The starting design is a 78-residue minibinder with three strands and two helices. It is modelled against an ABM domain-containing protein from Ceratobasidium sp. AG-Ba, which it meets mainly with its strands and one loop. All structures and binding outcomes here are computed predictions, and none has been tested at the bench.

Target: MDTNLENLKGKIILHGHITAKEGQAERLQGLAKDIHDYALAGNEPGCLAHKLCRNGNDFLVFEEFASVEAVKAHRESPPFQAFLSEIEGGALSTGPPQMAFYEEV

Starting design: QDNFYTFIIDKEKGRVYLIDLNTGEHYPFEYPKDGNPKDAEKIVKKLKDEIAKLLDMDDKTFKKLFKRMLKQFKKLLQ

A model of the two together, with the target as the first chain:
């Protein structure tokens, strides 16, 4: 059974992992940091937690949202859209992100 | 039920990974990697047809996705 975030009740916990192409980690970090800073600066009241982590070329994000609507708002934010535009062209990462969604128990 | 999608072009393999941001699932699609800018619309139309056969996506999401995809392929093939 796929875990579709639309089926989760209450708070949404998510983590994501993406690997930067060699030489692209600082650029990927900067784009991801813009997402992080925007979300936590009061622009997204439904973003309850956002941890952006790095080890070399590997990036982990751990996120908590109040609702599915908060996740959708996060994904429509200007810095998130800028990140997508850069990722979609294929120059930043070695492959697609790995993502999973959870309810808090 | 609305799905939110993105993609990543892998120019080296001639492949697009479609990513369902609501499930984390990835779907690979092949494209001819040695094209020119005028081929971008043909490539995206073929990808659109293939994606439509595989996934049930609402019209609004579909149009937004392919508009972005076309823009990226035009950049890539210049």
């Amino acid at each position: 059974m796929d875990t579709n975030l639309e089926n989760l009740k209450g708070k949404i916990i998510l983590h994501g992992h993406i690997t930067a192409k060699e030489g692209q980690a600082e650029r990927l970090q900067g784009l991801a940091k813009d997402i992080h800073d925007y979300a936590l600066a009061g622009n997204e009241p439904g973003c309850l937690a956002h941890k952006l982590c790095r080890n070399g070329n590997d990036f982990l994000v751990f996120e908590e949202f109040a609702s599915v609507e908060a996740v959708k708002a996060h994904r429509e934010s200007p810095p998130f859209q800028a990140f997508l535009s850069e990722i979609e062209g294929g120059a930043l990462s070695t492959g697609p992100p790995q993502m999973a969604f959870y309810e808090e128990v | 039920q609305d799905n939110f999608y993105t993609f990543i072009i892998d120019k080296e393999k001639g492949r697009v990974y479609l990513i369902d941001l609501n499930t984390g699932e990835h779907y690979p699609f092949e494209y001819p990697k040695d094209g020119n800018p005028k081929d971008a619309e043909k490539i995206v139309k073929k990808l659109k047809d293939e994606i439509a056969k595989l996934l049930d996506m609402d019209d609004k999401t579909f149009k937004k996705l392919f508009k972005r995809m076309l823009k990226q392929f035009k950049k890539l093939l210049q």

On the binder's first strand, T6, F7 and I9 gather around target E88, which also draws in R68 and Q72 from the second helix. Binder I8, Y17, I19 and H26 surround target P96. In the loop after the second strand, binder L21 lies against target M99, while N22 hydrogen-bonds to target R75 and the backbone of L5. Each mutant alters the binder and is compared with the working design, the best one so far.

The predicted effect of I8L, N22T, E25Y and H26R together is much weaker binding. Binder L8 keeps only target G95 from the patch that isoleucine covered, T22 loses the hydrogen bonds to target L5 and R75, and R26 loses the one to the target's P97 backbone. Y25 finds no lasting partner. The whole binder shifts, so no single mutation can be blamed, and the starting design stays.

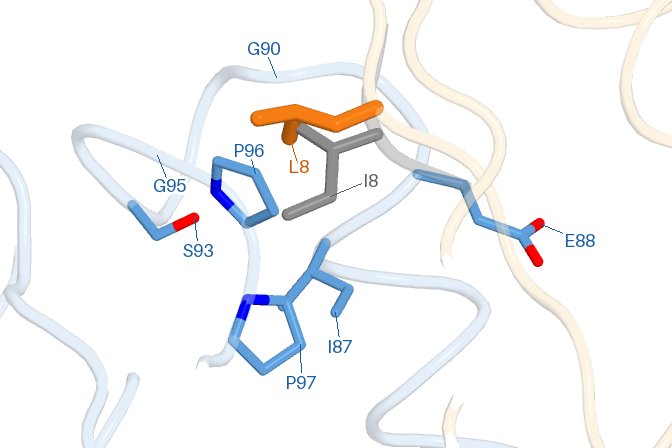
I8L near target I87, G90, G95 and P96, with the old side chain gray, the new one orange and target residues blue. Each close-up shows one of several predicted models, with close polar atoms joined by dashes; the text goes by what most predictions agree on, which may be fewer bonds.

After F4M, the binder is expected to bind as before. The phenylalanine rests on target R75 and L84, whereas methionine makes no stable contact. Binder L21 now leans on R75, which may compensate. The mutation is not kept.

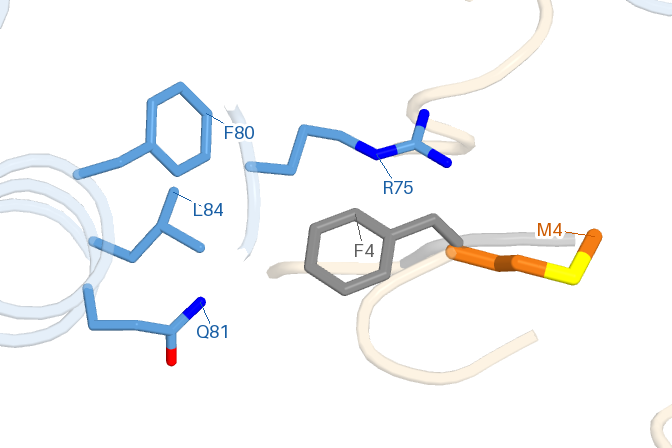
F4M beside target R75, F80, Q81 and L84.

In the model, I8N appears to boost binding. On the binder's first strand, asparagine gives up isoleucine's packing against target I87 and G90, but stays on G95 and P96 and adds a hydrogen bond to the I87 backbone. Satisfying that backbone group plausibly outweighs the lost nonpolar contact. This mutant becomes the working design.

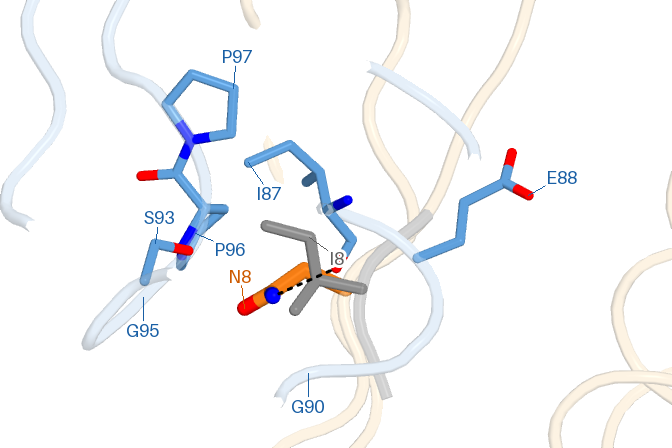
I8N among target I87, G90, G95 and P96.

D2Y, F4Y, F7Y and D10E are predicted to make a far looser binder than the working design. Beforehand, binder D2 pairs with target K72, F4 lies on target R75 and L84, F7 covers target E88, and D10 grazes target T94. The mutant cannot be placed reliably, so there are no new contacts to explain the drop. It is discarded.

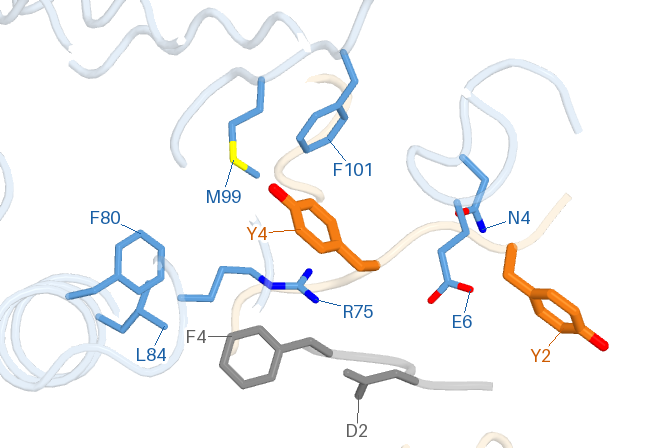
F4Y and D2Y overlaid on the working design's pose, near target N4, E6, R75 and L84.

N22D probably makes no difference to modelled binding. The binder's loop keeps its backbone hydrogen bond to target L5, and its hydrogen bond to target R75 becomes a salt bridge. However, the new negative charge also sits near target E6, so attraction and repulsion may cancel. The working design keeps N22.

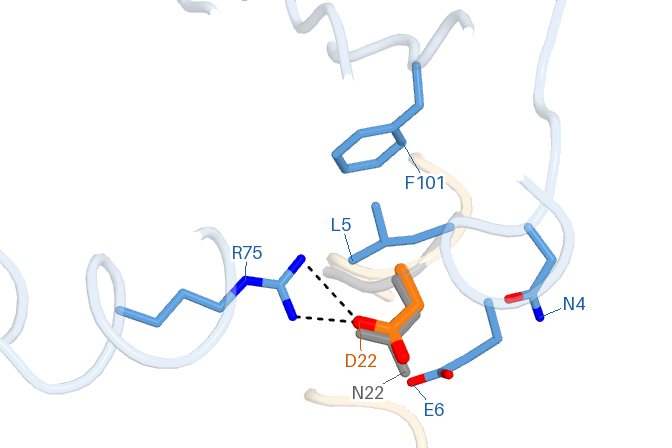
N22D with target L5, E6 and R75.

The binder bearing I19Y is predicted to stick to the target less well than the working design. Tyrosine on the second strand touches target P96 and P97 just as isoleucine does, but its neighbours suffer. Binder L21 leaves target M99, and H26 loses both target P96 and its hydrogen bond to P97. The larger ring seems to crowd them, and I19 stays.

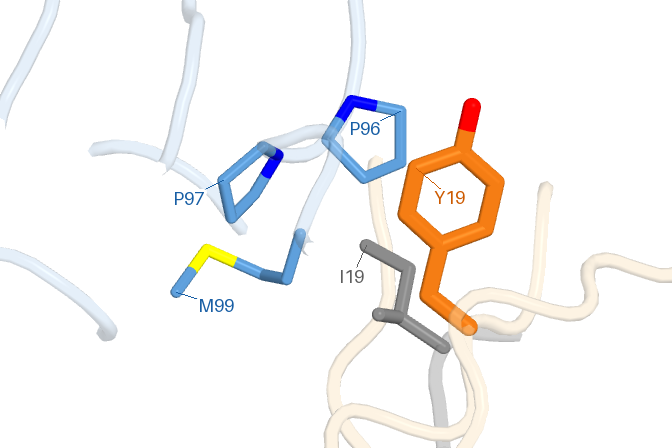
I19Y against target P96, P97 and M99.

The expected effect of Y17F, H26R, Q72F and L76V is a large loss of binding. Binder F17 still meets target P96, and V76 remains marginal. R26 and F72 both pack against the target, but lose the hydrogen bonds to its backbone at P97 and S85, respectively. Binder I19 also slips off target P97. These losses may add up, and the set is rejected.

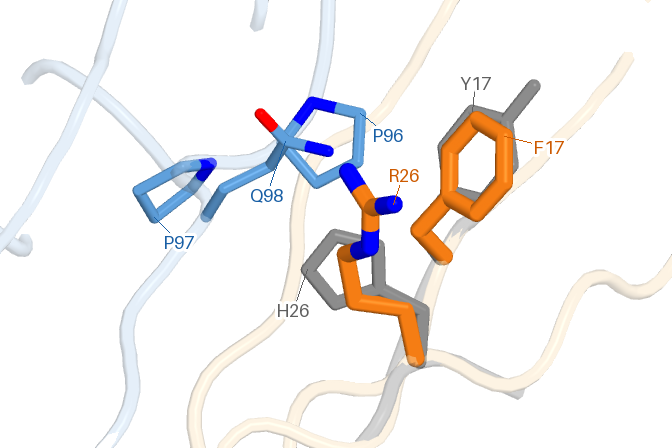
H26R and Y17F beside target P96, P97 and Q98.

After L21Q, N22S, G24A and Q72H, the binder is predicted to bind more loosely. There are gains: binder Q21 engages target R75, A24 meets target M99 and F101, and H72 reaches target G89. Yet S22 no longer bonds to R75, H72 drops the bond to target S85, and binder T6 loses its bond to target E88. The added contacts apparently do not repay these losses, so none of the mutations is kept.

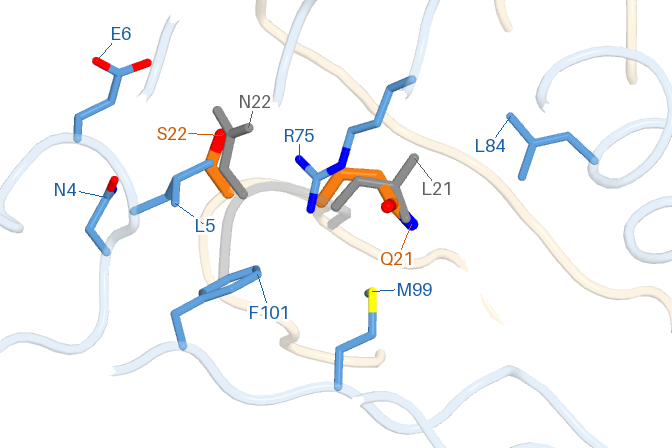
N22S and L21Q near target L5, R75, M99 and F101.

According to the prediction, N8R, I9T, D10E and Y17G severely compromise binding. They alter the binder strand that hydrogen-bonds to the target backbone at I87 and E88, and remove a ring from target P96. Glycine may also destabilize the second strand. Without a trustworthy pose these remain guesses, and the working design stands.

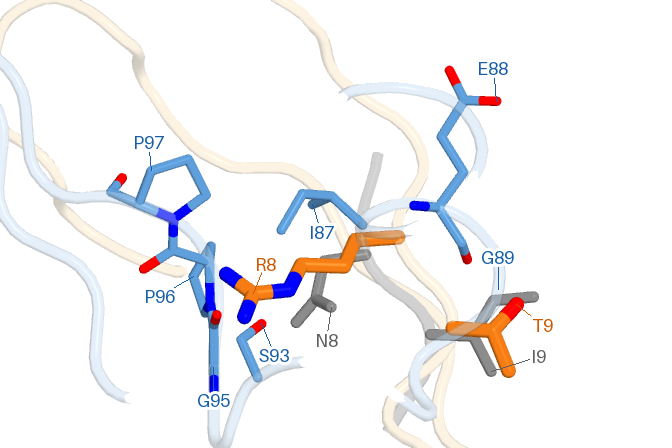
N8R and I9T overlaid on the working design's pose, near target I87, E88, G95 and P96.

N22Y is expected to make a looser binder than the working design. Tyrosine preserves the packing and backbone hydrogen bond with target L5, but loses the hydrogen bond to target R75. Binder L21 gains contact with target L84, apparently without making up the difference. Since aspartate is tolerated here, a short side chain that can engage the arginine seems preferable. N22 stays.

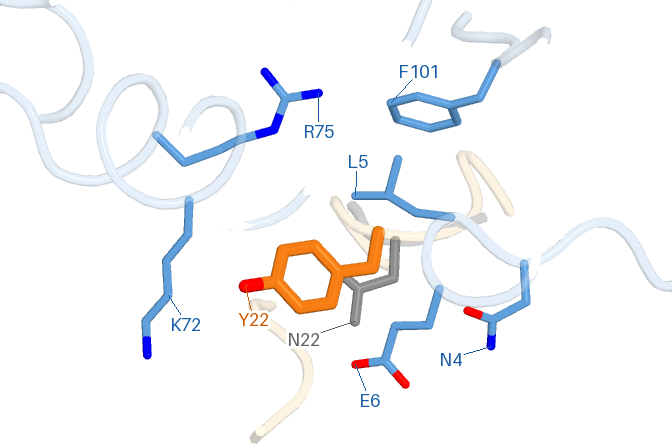
N22Y with target L5, E6 and R75.

Y17M probably leaves computed binding unchanged. Methionine on the binder's second strand lies against target P96 as tyrosine does, suggesting that this contact needs nonpolar surface more than an aromatic ring. The working design retains Y17.

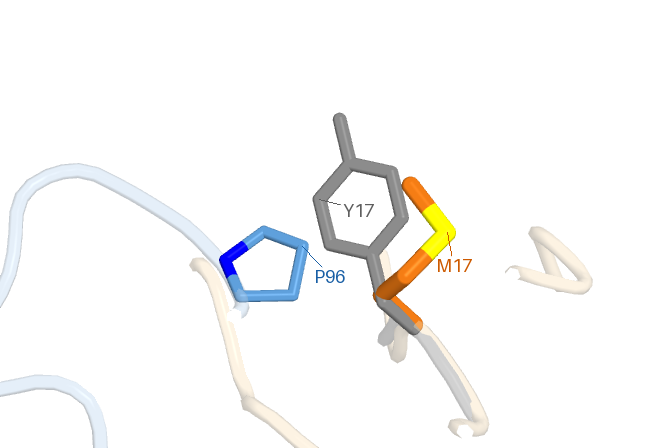
Y17M next to target P96.

The binder bearing T6S, L21F, N22D and F62L is predicted to stick better than the working design. Binder F21 extends beyond leucine's contact with target M99 to reach F80 and L84, and its backbone bonds to target R75. S6 keeps the hydrogen bond to target E88 but leaves L84. D22 forms a salt bridge with R75, still close to target E6, while position 62 stays out of the interface. Binder N3 also gains a hydrogen bond to target N4.

Because N22D alone looks neutral, fuller packing by F21 is an attractive explanation, but no mutant isolates it. All four mutations join N8 in the working design.

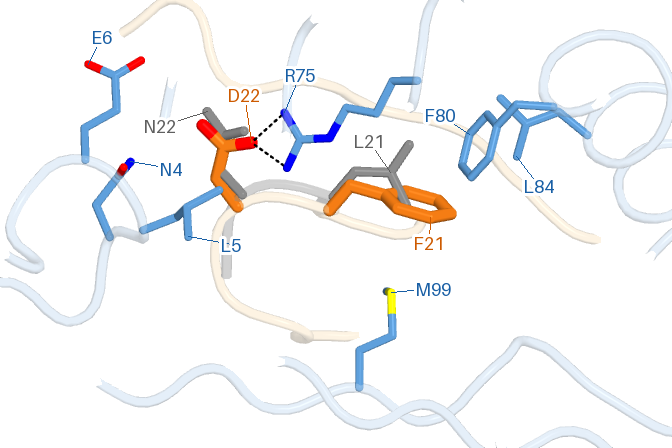
N22D and L21F among target L5, E6, R75, F80, L84 and M99.

The computed effect of Q1N is that binding gets neither stronger nor weaker. In this complex, neither side chain at the binder's tip holds on to the target. Binder N3 loses its hydrogen bond to target N4, which suggests that this bond contributes little. Q1 is retained.

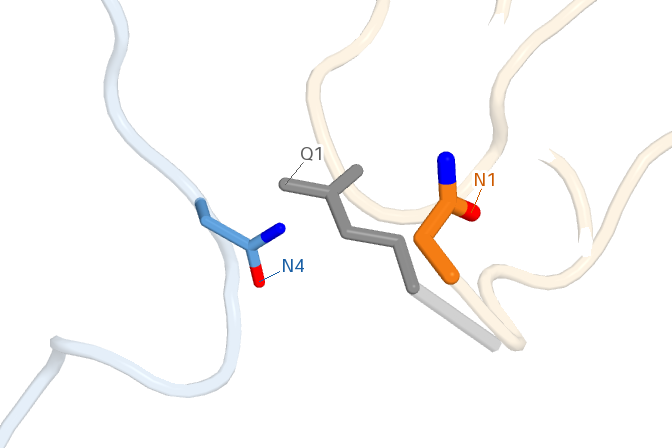
Q1N near target N4.

After N3Y, F4Q, F7K and N8Y, the binder is expected to bind far more loosely. Binder Y3 reaches target R75, E76 and Q81, and Y8 trades the I87 hydrogen bond for broader packing and bonds to target S93 and G95. Meanwhile, Q4 and K7 largely let go of the target. Binder S6 loses its bond to target E88, and binder Q72 swaps the target's S85 backbone for E88. More contacts evidently need not mean a better fit, and the mutant is dropped.

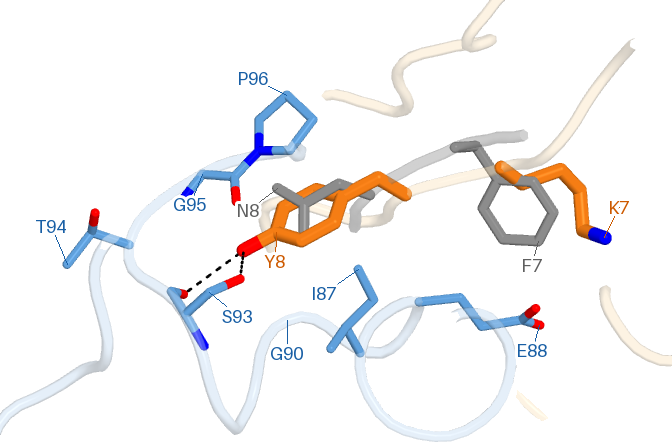
N8Y and F7K near target I87, E88, S93, G95 and P96.

In the model, N3E, F7L, G24A and R68I appear to compromise binding badly. Binder E3 loses target N4, while A24 picks up target M99. Around target E88, binder L7 only brushes the surface, I68 offers packing in place of a salt bridge, and S6 loses its hydrogen bond. Binder Q72 again switches from S85 to E88. Stripping the glutamate of established partners is a plausible cause, and the working design is unchanged.

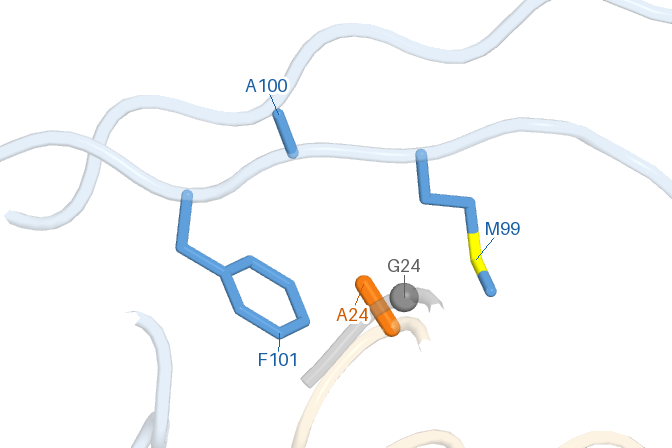
G24A beside target M99, A100 and F101.

N8F, Y17M, F21R and D22Y are predicted to make a much looser binder than the working design. Binder F8 spreads along the target loop but cannot form asparagine's hydrogen bond to I87. R21 keeps target M99 while losing F80, L84 and R75, and Y22 gives up the salt bridge to R75. M17 still meets target P96 and looks harmless alone, so suspicion falls on the others. None is carried forward.

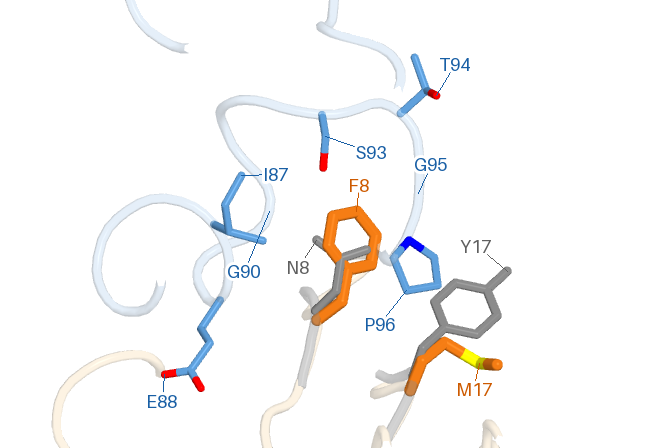
N8F and Y17M near target I87, G90, G95 and P96.

N3H, H26L, K42A and L76V together probably make no difference to modelled binding. Binder H3 preserves the hydrogen bond to target N4, and positions 42 and 76 have little or no contact either way. L26 stays on target P96 but loses Q98 and the hydrogen bond to P97. That bond therefore seems dispensable in this setting, though the set offers no gain and is not adopted.

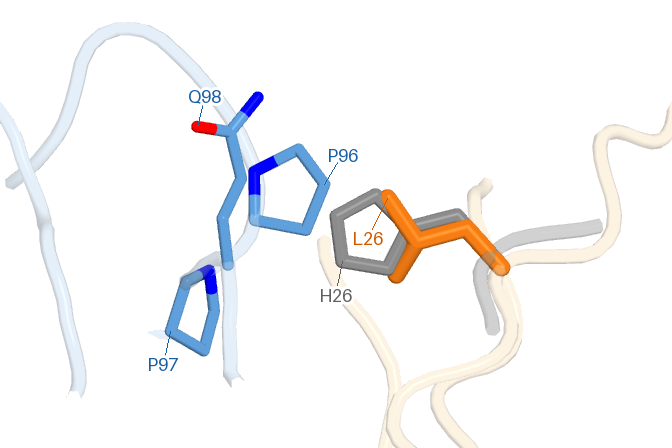
H26L against target P96, P97 and Q98.

The binder bearing F4W, F7H, F21V and R68Y is predicted to stick far worse than the working design. The mutations enlarge the ring beside target R75, shrink the side chain spanning target F80, L84 and M99, and replace two partners of target E88, including its salt bridge. No dependable pose emerges, so the cause stays unresolved and the mutant is set aside.

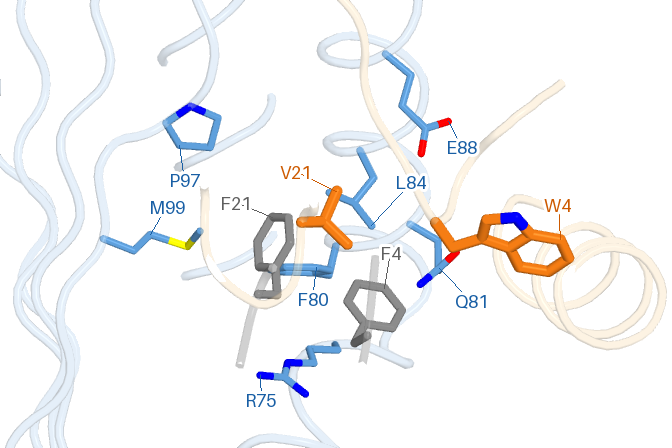
F21V and F4W overlaid on the working design's pose, near target R75, F80, L84 and M99.

The best design overall carries T6S, I8N, L21F, N22D and F62L. It is predicted to bind far better than the starting design, with a confidently modelled interface.

Final design: QDNFYSFNIDKEKGRVYLIDFDTGEHYPFEYPKDGNPKDAEKIVKKLKDEIAKLLDMDDKTLKKLFKRMLKQFKKLLQ

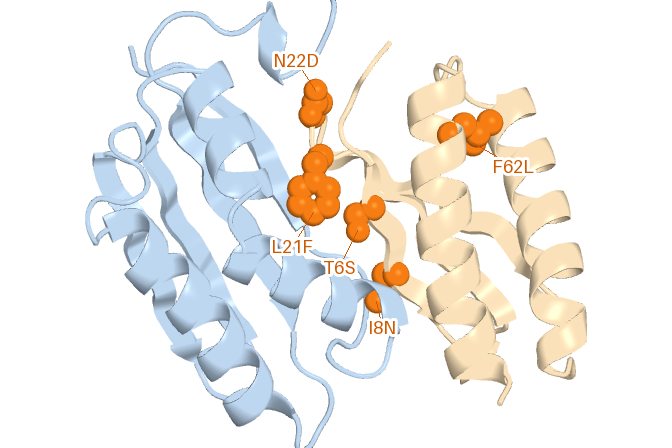
The final complex, with the target pale blue, the binder pale orange and side chains that differ from the start shown as orange spheres.

Against this target, the predictions favor asparagine at binder position 8, where it hydrogen-bonds to the target's I87 backbone. This is the only gain traced to a single mutation. They also favor keeping target E88 surrounded by a small hydroxyl side chain at binder position 6, phenylalanine at 7, the backbone of 9, arginine at 68 and glutamine at 72, although the evidence for these comes from combined mutations.

In the binder's loop, the favored design has phenylalanine at 21, covering target F80, L84 and M99, and either asparagine or aspartate at 22 can engage target R75. Against target P96 and P97, the predictions prefer isoleucine to tyrosine at binder position 19, while 17 accepts tyrosine or methionine and 26 appears to tolerate leucine. Binder positions 1 and 4 also allow some variation. The predictions argue against tyrosine at 22, and against combinations that put large side chains at 8 or trade away the polar contacts with target R75 and E88 for extra packing.